Target, a YdhG-like domain-containing protein: MMSDNKVERLLEELQIMNPAGYELVQAARQVVYSVVPNASERVMYGGFMFSGGEQFCGVFAYKEHVSVEFGRGCDLQDPHGVLEGSGKLRRHIKLFTPTDIKAKFLELYVDAAHRQCDIFS

Starting minibinder, 63 residues: EPLSFEDRKRLLEIHMLIAAVFQDYPWEERPAKIAEEVLENFEKFKGMTDEEVKEYIKKKLKQ

Computed backbone of the complex, before any changes:
Amino acid sequence: MMSDNKVERLLEELQIMNPAGYELVQAARQVVYSVVPNASERVMYGGFMFSGGEQFCGVFAYKEHVSVEFGRGCDLQDPHGVLEGSGKLRRHIKLFTPTDIKAKFLELYVDAAHRQCDIFS
Amino acid sequence: EPLSFEDRKRLLEIHMLIAAVFQDYPWEERPAKIAEEVLENFEKFKGMTDEEVKEYIKKKLKQ
């Protein structure tokens, strides 16, 4: 933990104003911490950015979904075909409901993104 | 003074606008200071339209 007050404040606002997005964000955050228990978390770029040495993923709430973004997603293997994005480097996974977390294998991709940072750091 | 309900809603919307602009840029091109400036100066930005906020951020990204 973390940029303490800003993370908590953004979570509080989501809980009040976008409860479905809040539940998705909390579920995604739990996956990140299950993979990287010592992750640092900050509000950056309008969302929740995670680092374990280097930044490895970000969780961004929008009105109708949550995106989990990977900075060098282009280098991640995508065995389940769930990575989206057309940029050179970044890919993301869109979560529309809580069942998407397992259905899109979020834990696998978060783990791979974290391991990717260890290799290229 | 605590923020009104409408101001809290707008603040969350501004977080989403920042994310929407930044999603088009590599992480290394996203200076955290721009996001901090907008959020710390909420009174200035809360009355702007979505497009005005996004254009402000885009102009700062090009500097």

The target site includes a helical patch (L10, E13, L14, M17) and a surface of strands and loops (Y45, G46, M49, F60, Y62, E69, R90). The binder meets it with two helices and their connecting loop. All structures and binding changes here are computed, not measured. Each step makes one substitution in the parent, the best design so far.

In step 1, F5D is expected to leave the complex about as stable as before, so the parent stays. Binder F5, on helix 1, rests against target M17, which the aspartate only grazes. The ring therefore seems to contribute little.

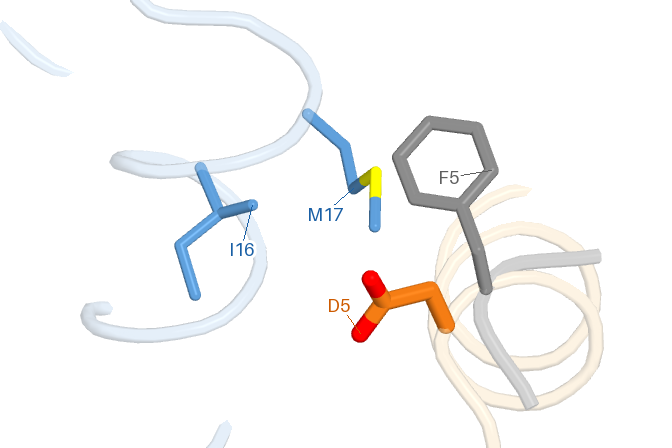
F5D beside target I16 and M17, with the old side chain gray, the new one orange and target residues blue. Here and below, any dashes link polar atoms that lie close in one sampled model; some don't hold up in repeat predictions, and the text doesn't count them.

Step 2, L12K, lowers predicted binding relative to the parent and is dropped. The helix 1 leucine lies against target L14 and M17, whereas the lysine variant cannot be placed reliably. A charge probably suits this nonpolar patch poorly.

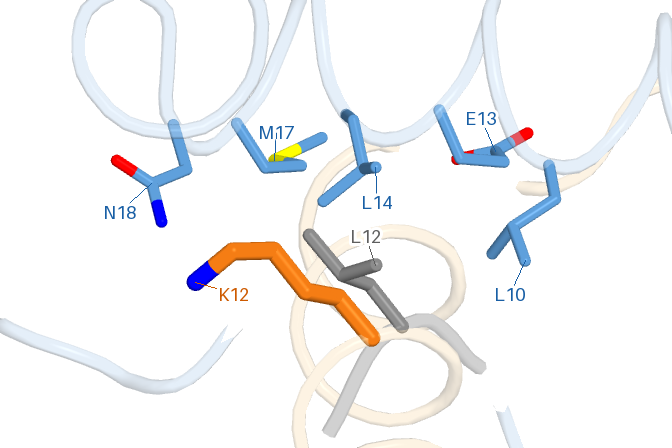
L12K with target L10, E13, L14, M17 and N18.

With A19V in step 3, predicted binding goes down, and alanine stays. Binder A19, on helix 1, sits against target G46 and Y62 and shares a backbone-to-backbone hydrogen bond with Y45. The variant's placement is uncertain, but a branched side chain may be too bulky for so close an approach.

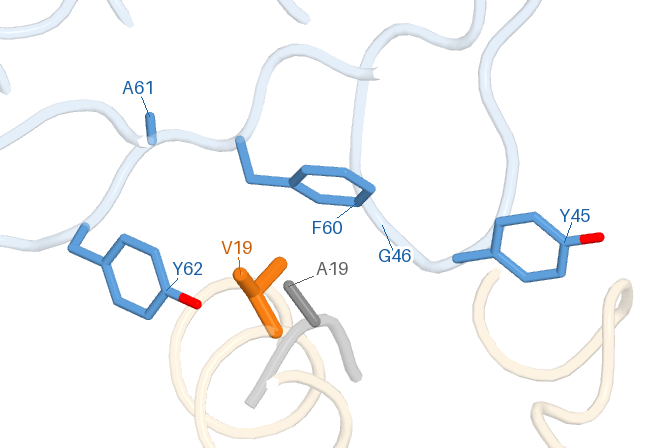
A19V with target Y45, G46, F60, A61 and Y62.

In step 4, E36Q is expected to make little difference to the complex and is not kept. Neither side chain at this helix 2 position touches the target steadily, which may explain why the charge is dispensable.

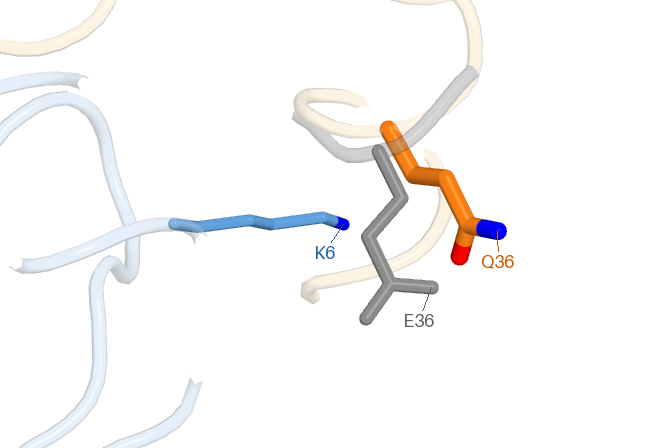
E36Q with target K6.

Step 5, E28D, raises predicted binding and gives a new parent. The loop glutamate only brushes target L89, while the aspartate forms a backbone hydrogen bond with target Y45. Binder W27 also gains contact with Y45, and binder F22 a backbone hydrogen bond with target R90, though some contacts elsewhere lapse. The shorter side chain keeps the charge and may let the loop settle closer to Y45.

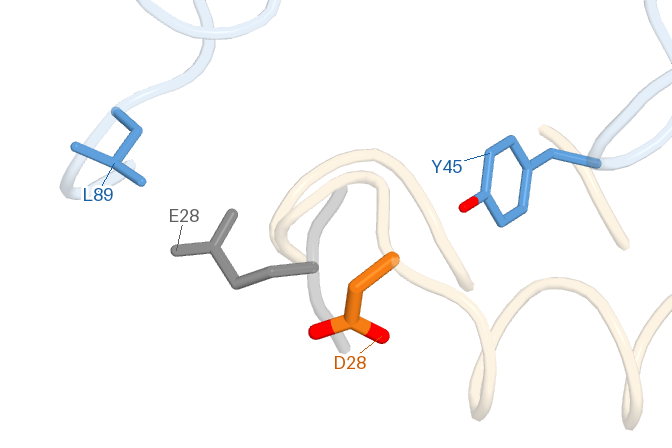
E28D with target Y45 and L89.

With I18N in step 6, modelled binding falls, and the parent stands. The helix 1 isoleucine leans on target Y45, which asparagine scarcely reaches. A smaller, polar group probably covers the aromatic ring less well.

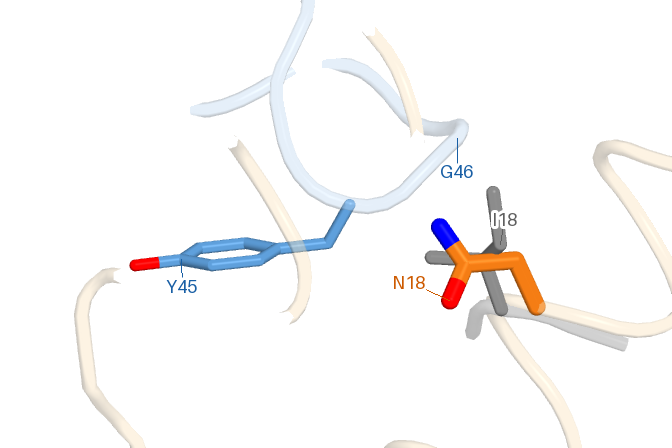
I18N with target Y45 and G46.

In step 7, R8K is predicted to leave the complex essentially as strong and is not adopted. On helix 1, the arginine forms a salt bridge with target E13 and touches M17, whereas lysine makes only glancing contact with E13. Binder K9 takes up contact with M17, perhaps offsetting the loss.

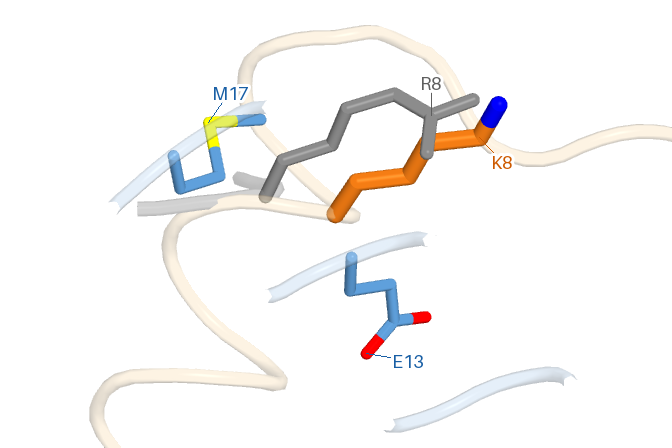
R8K with target E13 and M17.

Step 8, H15R, puts predicted binding above the parent's and is carried forward with E28D. Both side chains lie against target L10 and G46, so the direct contacts of this helix 1 position do not explain the gain. Elsewhere, binder A19 trades its backbone bond with target Y45 for one with Y62, binder Q23 meets target H92, and binder E40 loses a salt bridge with target K6.

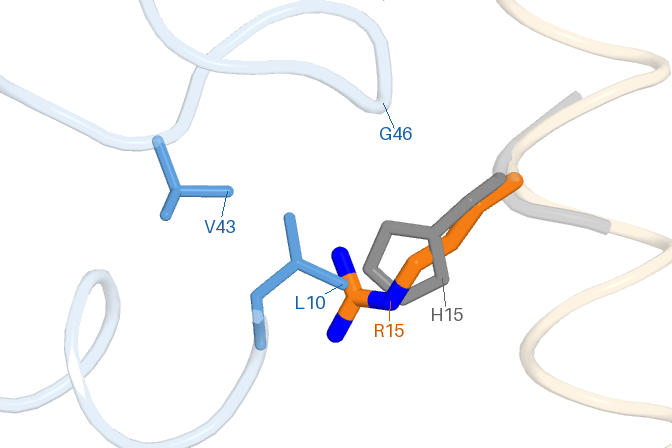
H15R with target L10, V43 and G46.

With W27S in step 9, computed binding drops, so tryptophan stays. This loop residue nestles among target Y45, M49, Q55, C57, G58, E69, F70, G71 and R90. Serine makes only a backbone hydrogen bond with R90 and is presumably too small to fill that pocket.

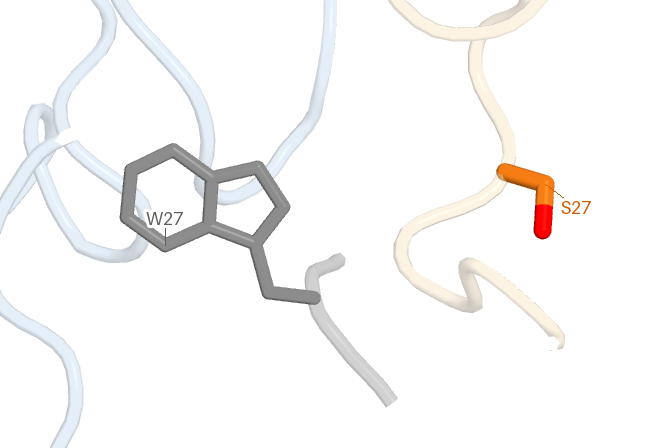
W27S, with the old binder laid onto the new pose and no target residue close enough to draw.

In step 10, A20M is expected to neither strengthen nor weaken the complex appreciably, and the parent remains. Methionine replaces a backbone hydrogen bond between helix 1 and target Y62 with packing against the same residue, apparently an even exchange.

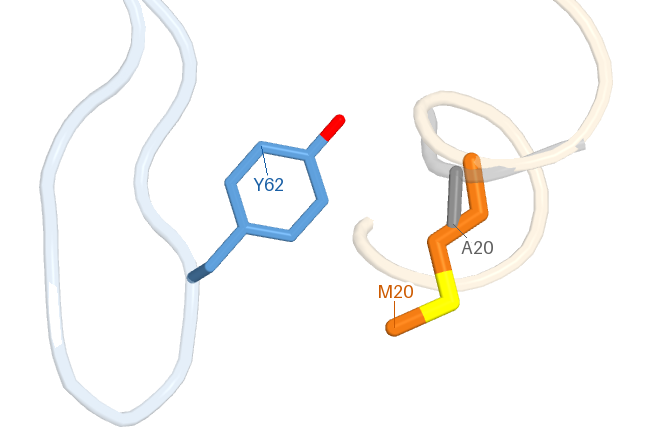
A20M with target Y62.

Step 11, W27V, sends predicted binding far below the parent's and is discarded. Valine touches target M44, Y45 and M49 but loses the rest of the tryptophan's pocket. Taken with the serine result, this suggests that the loop needs the broad indole ring, and that nonpolar character alone is insufficient.

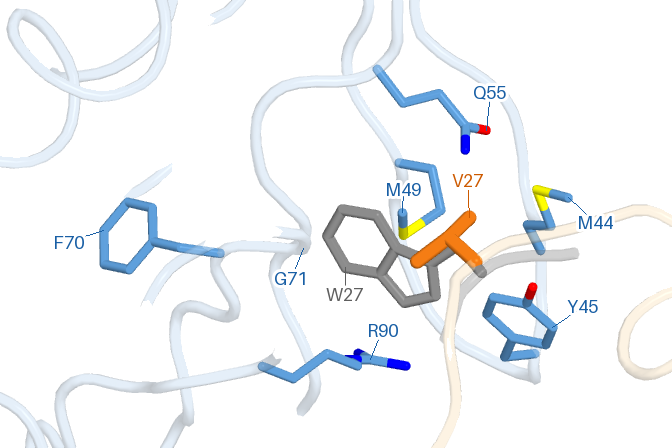
W27V with target M44, Y45, M49, Q55, F70, G71 and R90.

With A20L in step 12, predicted binding holds level, and alanine is retained. Like methionine, leucine rests on target Y62 in place of the backbone hydrogen bond. The position seems to accept nonpolar bulk without benefiting from it.

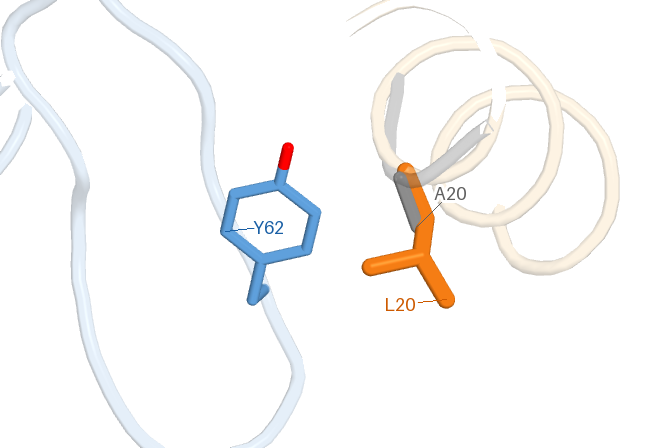
A20L with target Y62.

In step 13, I18F is expected to weaken the complex greatly and is rejected. Phenylalanine still contacts target Y45, but binder K9, Q23 and D24 lose contacts with target M17, H92 and G87, respectively. The larger ring may displace helix 1. Since asparagine also fares poorly, the position appears to call for a nonpolar side chain of moderate size.

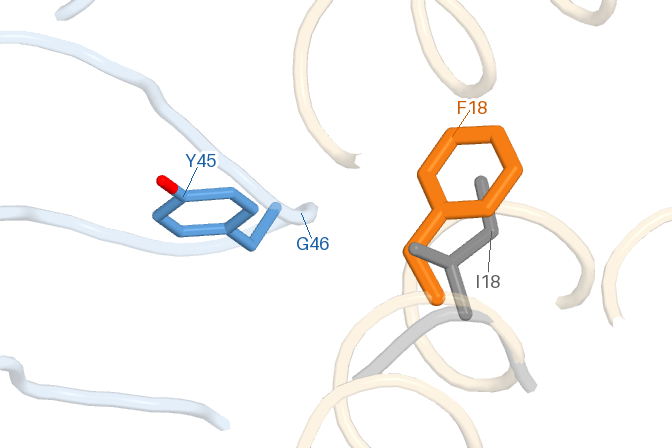
I18F with target Y45 and G46.

Step 14, P31S, lifts predicted binding far above the parent's and joins E28D and H15R. Near the start of helix 2, proline only skims target Y45, while serine sits against it. Binder A19 and A32 gain backbone hydrogen bonds with Y45, and binder W27 reaches target F60, although binder Q23 loses contacts with target R90 and H92. Removing the rigid proline ring may let both helices close around Y45.

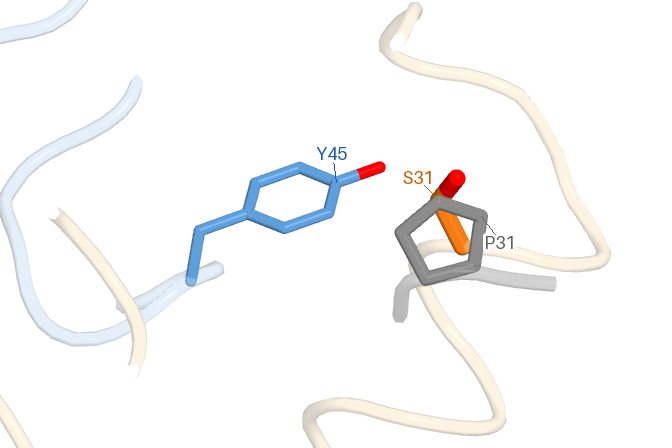
P31S with target Y45.

With F22L in step 15, modelled binding stays about the same, and the parent is kept. Leucine at this helix 1 position preserves the backbone hydrogen bond with target R90 but gives up the ring's contact with target Y45. Binder A19 and A32 also lose their bonds to Y45, while binder Q23 gains bonds to target R90 and H92, possibly in compensation.

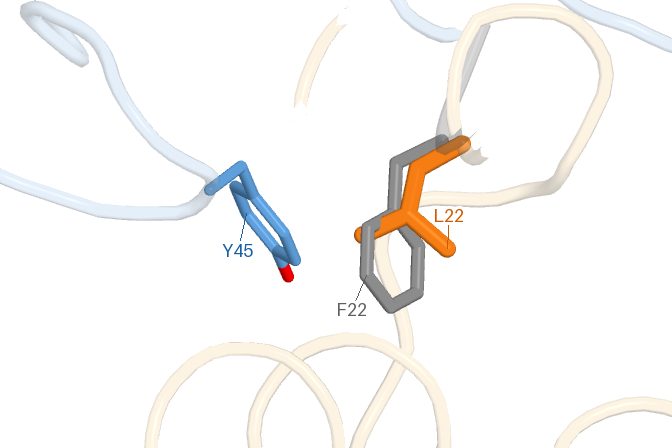
F22L with target Y45.

In step 16, Y25Q is expected to leave the strength of the complex much as it is and is not carried forward. Both loop residues form a backbone hydrogen bond with target R90, which does not seem to require an aromatic side chain.

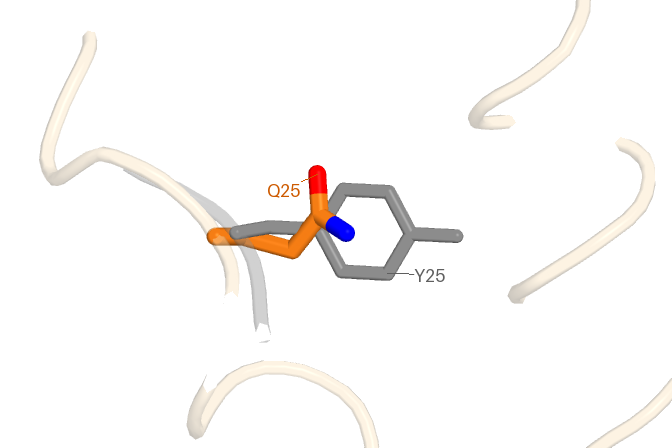
Y25Q, with no target residue close enough to draw.

Step 17, W27E, cuts predicted binding sharply, and the parent stands. Glutamate forms a salt bridge with target R42, hydrogen-bonds to Q55 and touches M44, but most of the tryptophan's pocket contacts vanish. Binder A19 also loses its backbone bond with target Y45. The new polar contacts apparently cannot replace the ring's packing.

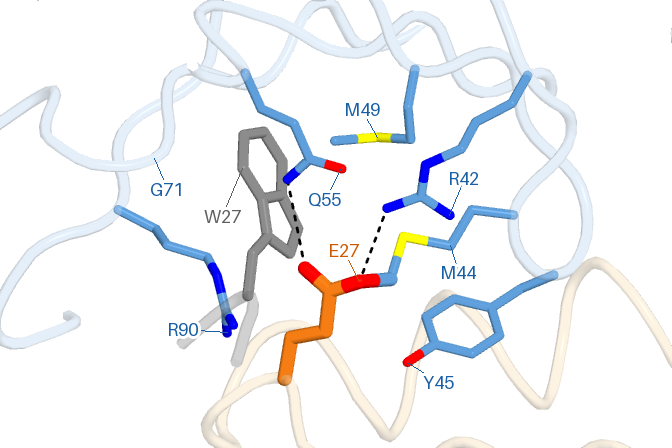
W27E with target R42, M44, Y45, M49, Q55, G71 and R90.

The best design carries H15R, E28D and P31S and is predicted to bind far better than the start, with a confidently modelled interface: EPLSFEDRKRLLEIRMLIAAVFQDYPWDERSAKIAEEVLENFEKFKGMTDEEVKEYIKKKLKQ

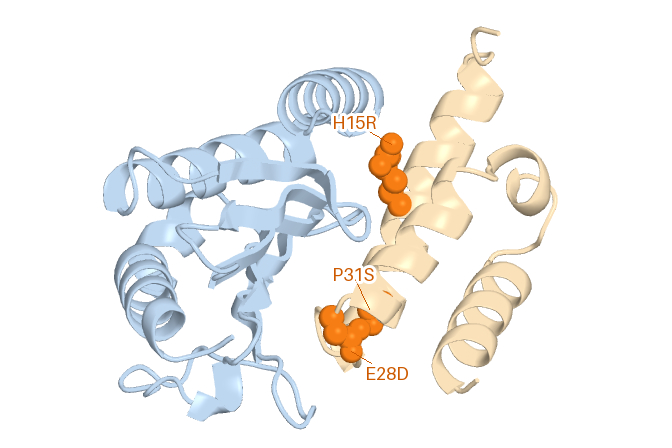
The final complex, with the target pale blue, the binder pale orange and side chains that differ from the start as orange spheres.

The predictions favor a binder that surrounds target Y45 and fills the neighboring pocket with tryptophan at position 27. Around Y45, they favor a small alanine at binder position 19, a medium-sized nonpolar isoleucine at 18, aspartate over glutamate at 28 and serine over proline at 31. Toward the target's helical patch, they favor nonpolar leucine at 12 and arginine over histidine at 15. Binder positions 5, 8, 20, 22, 25 and 36 tolerate the substitutions tried. The changes to avoid, according to the predictions, are lysine at 12, a polar or aromatic side chain at 18, added bulk at 19, and a smaller or charged replacement for W27.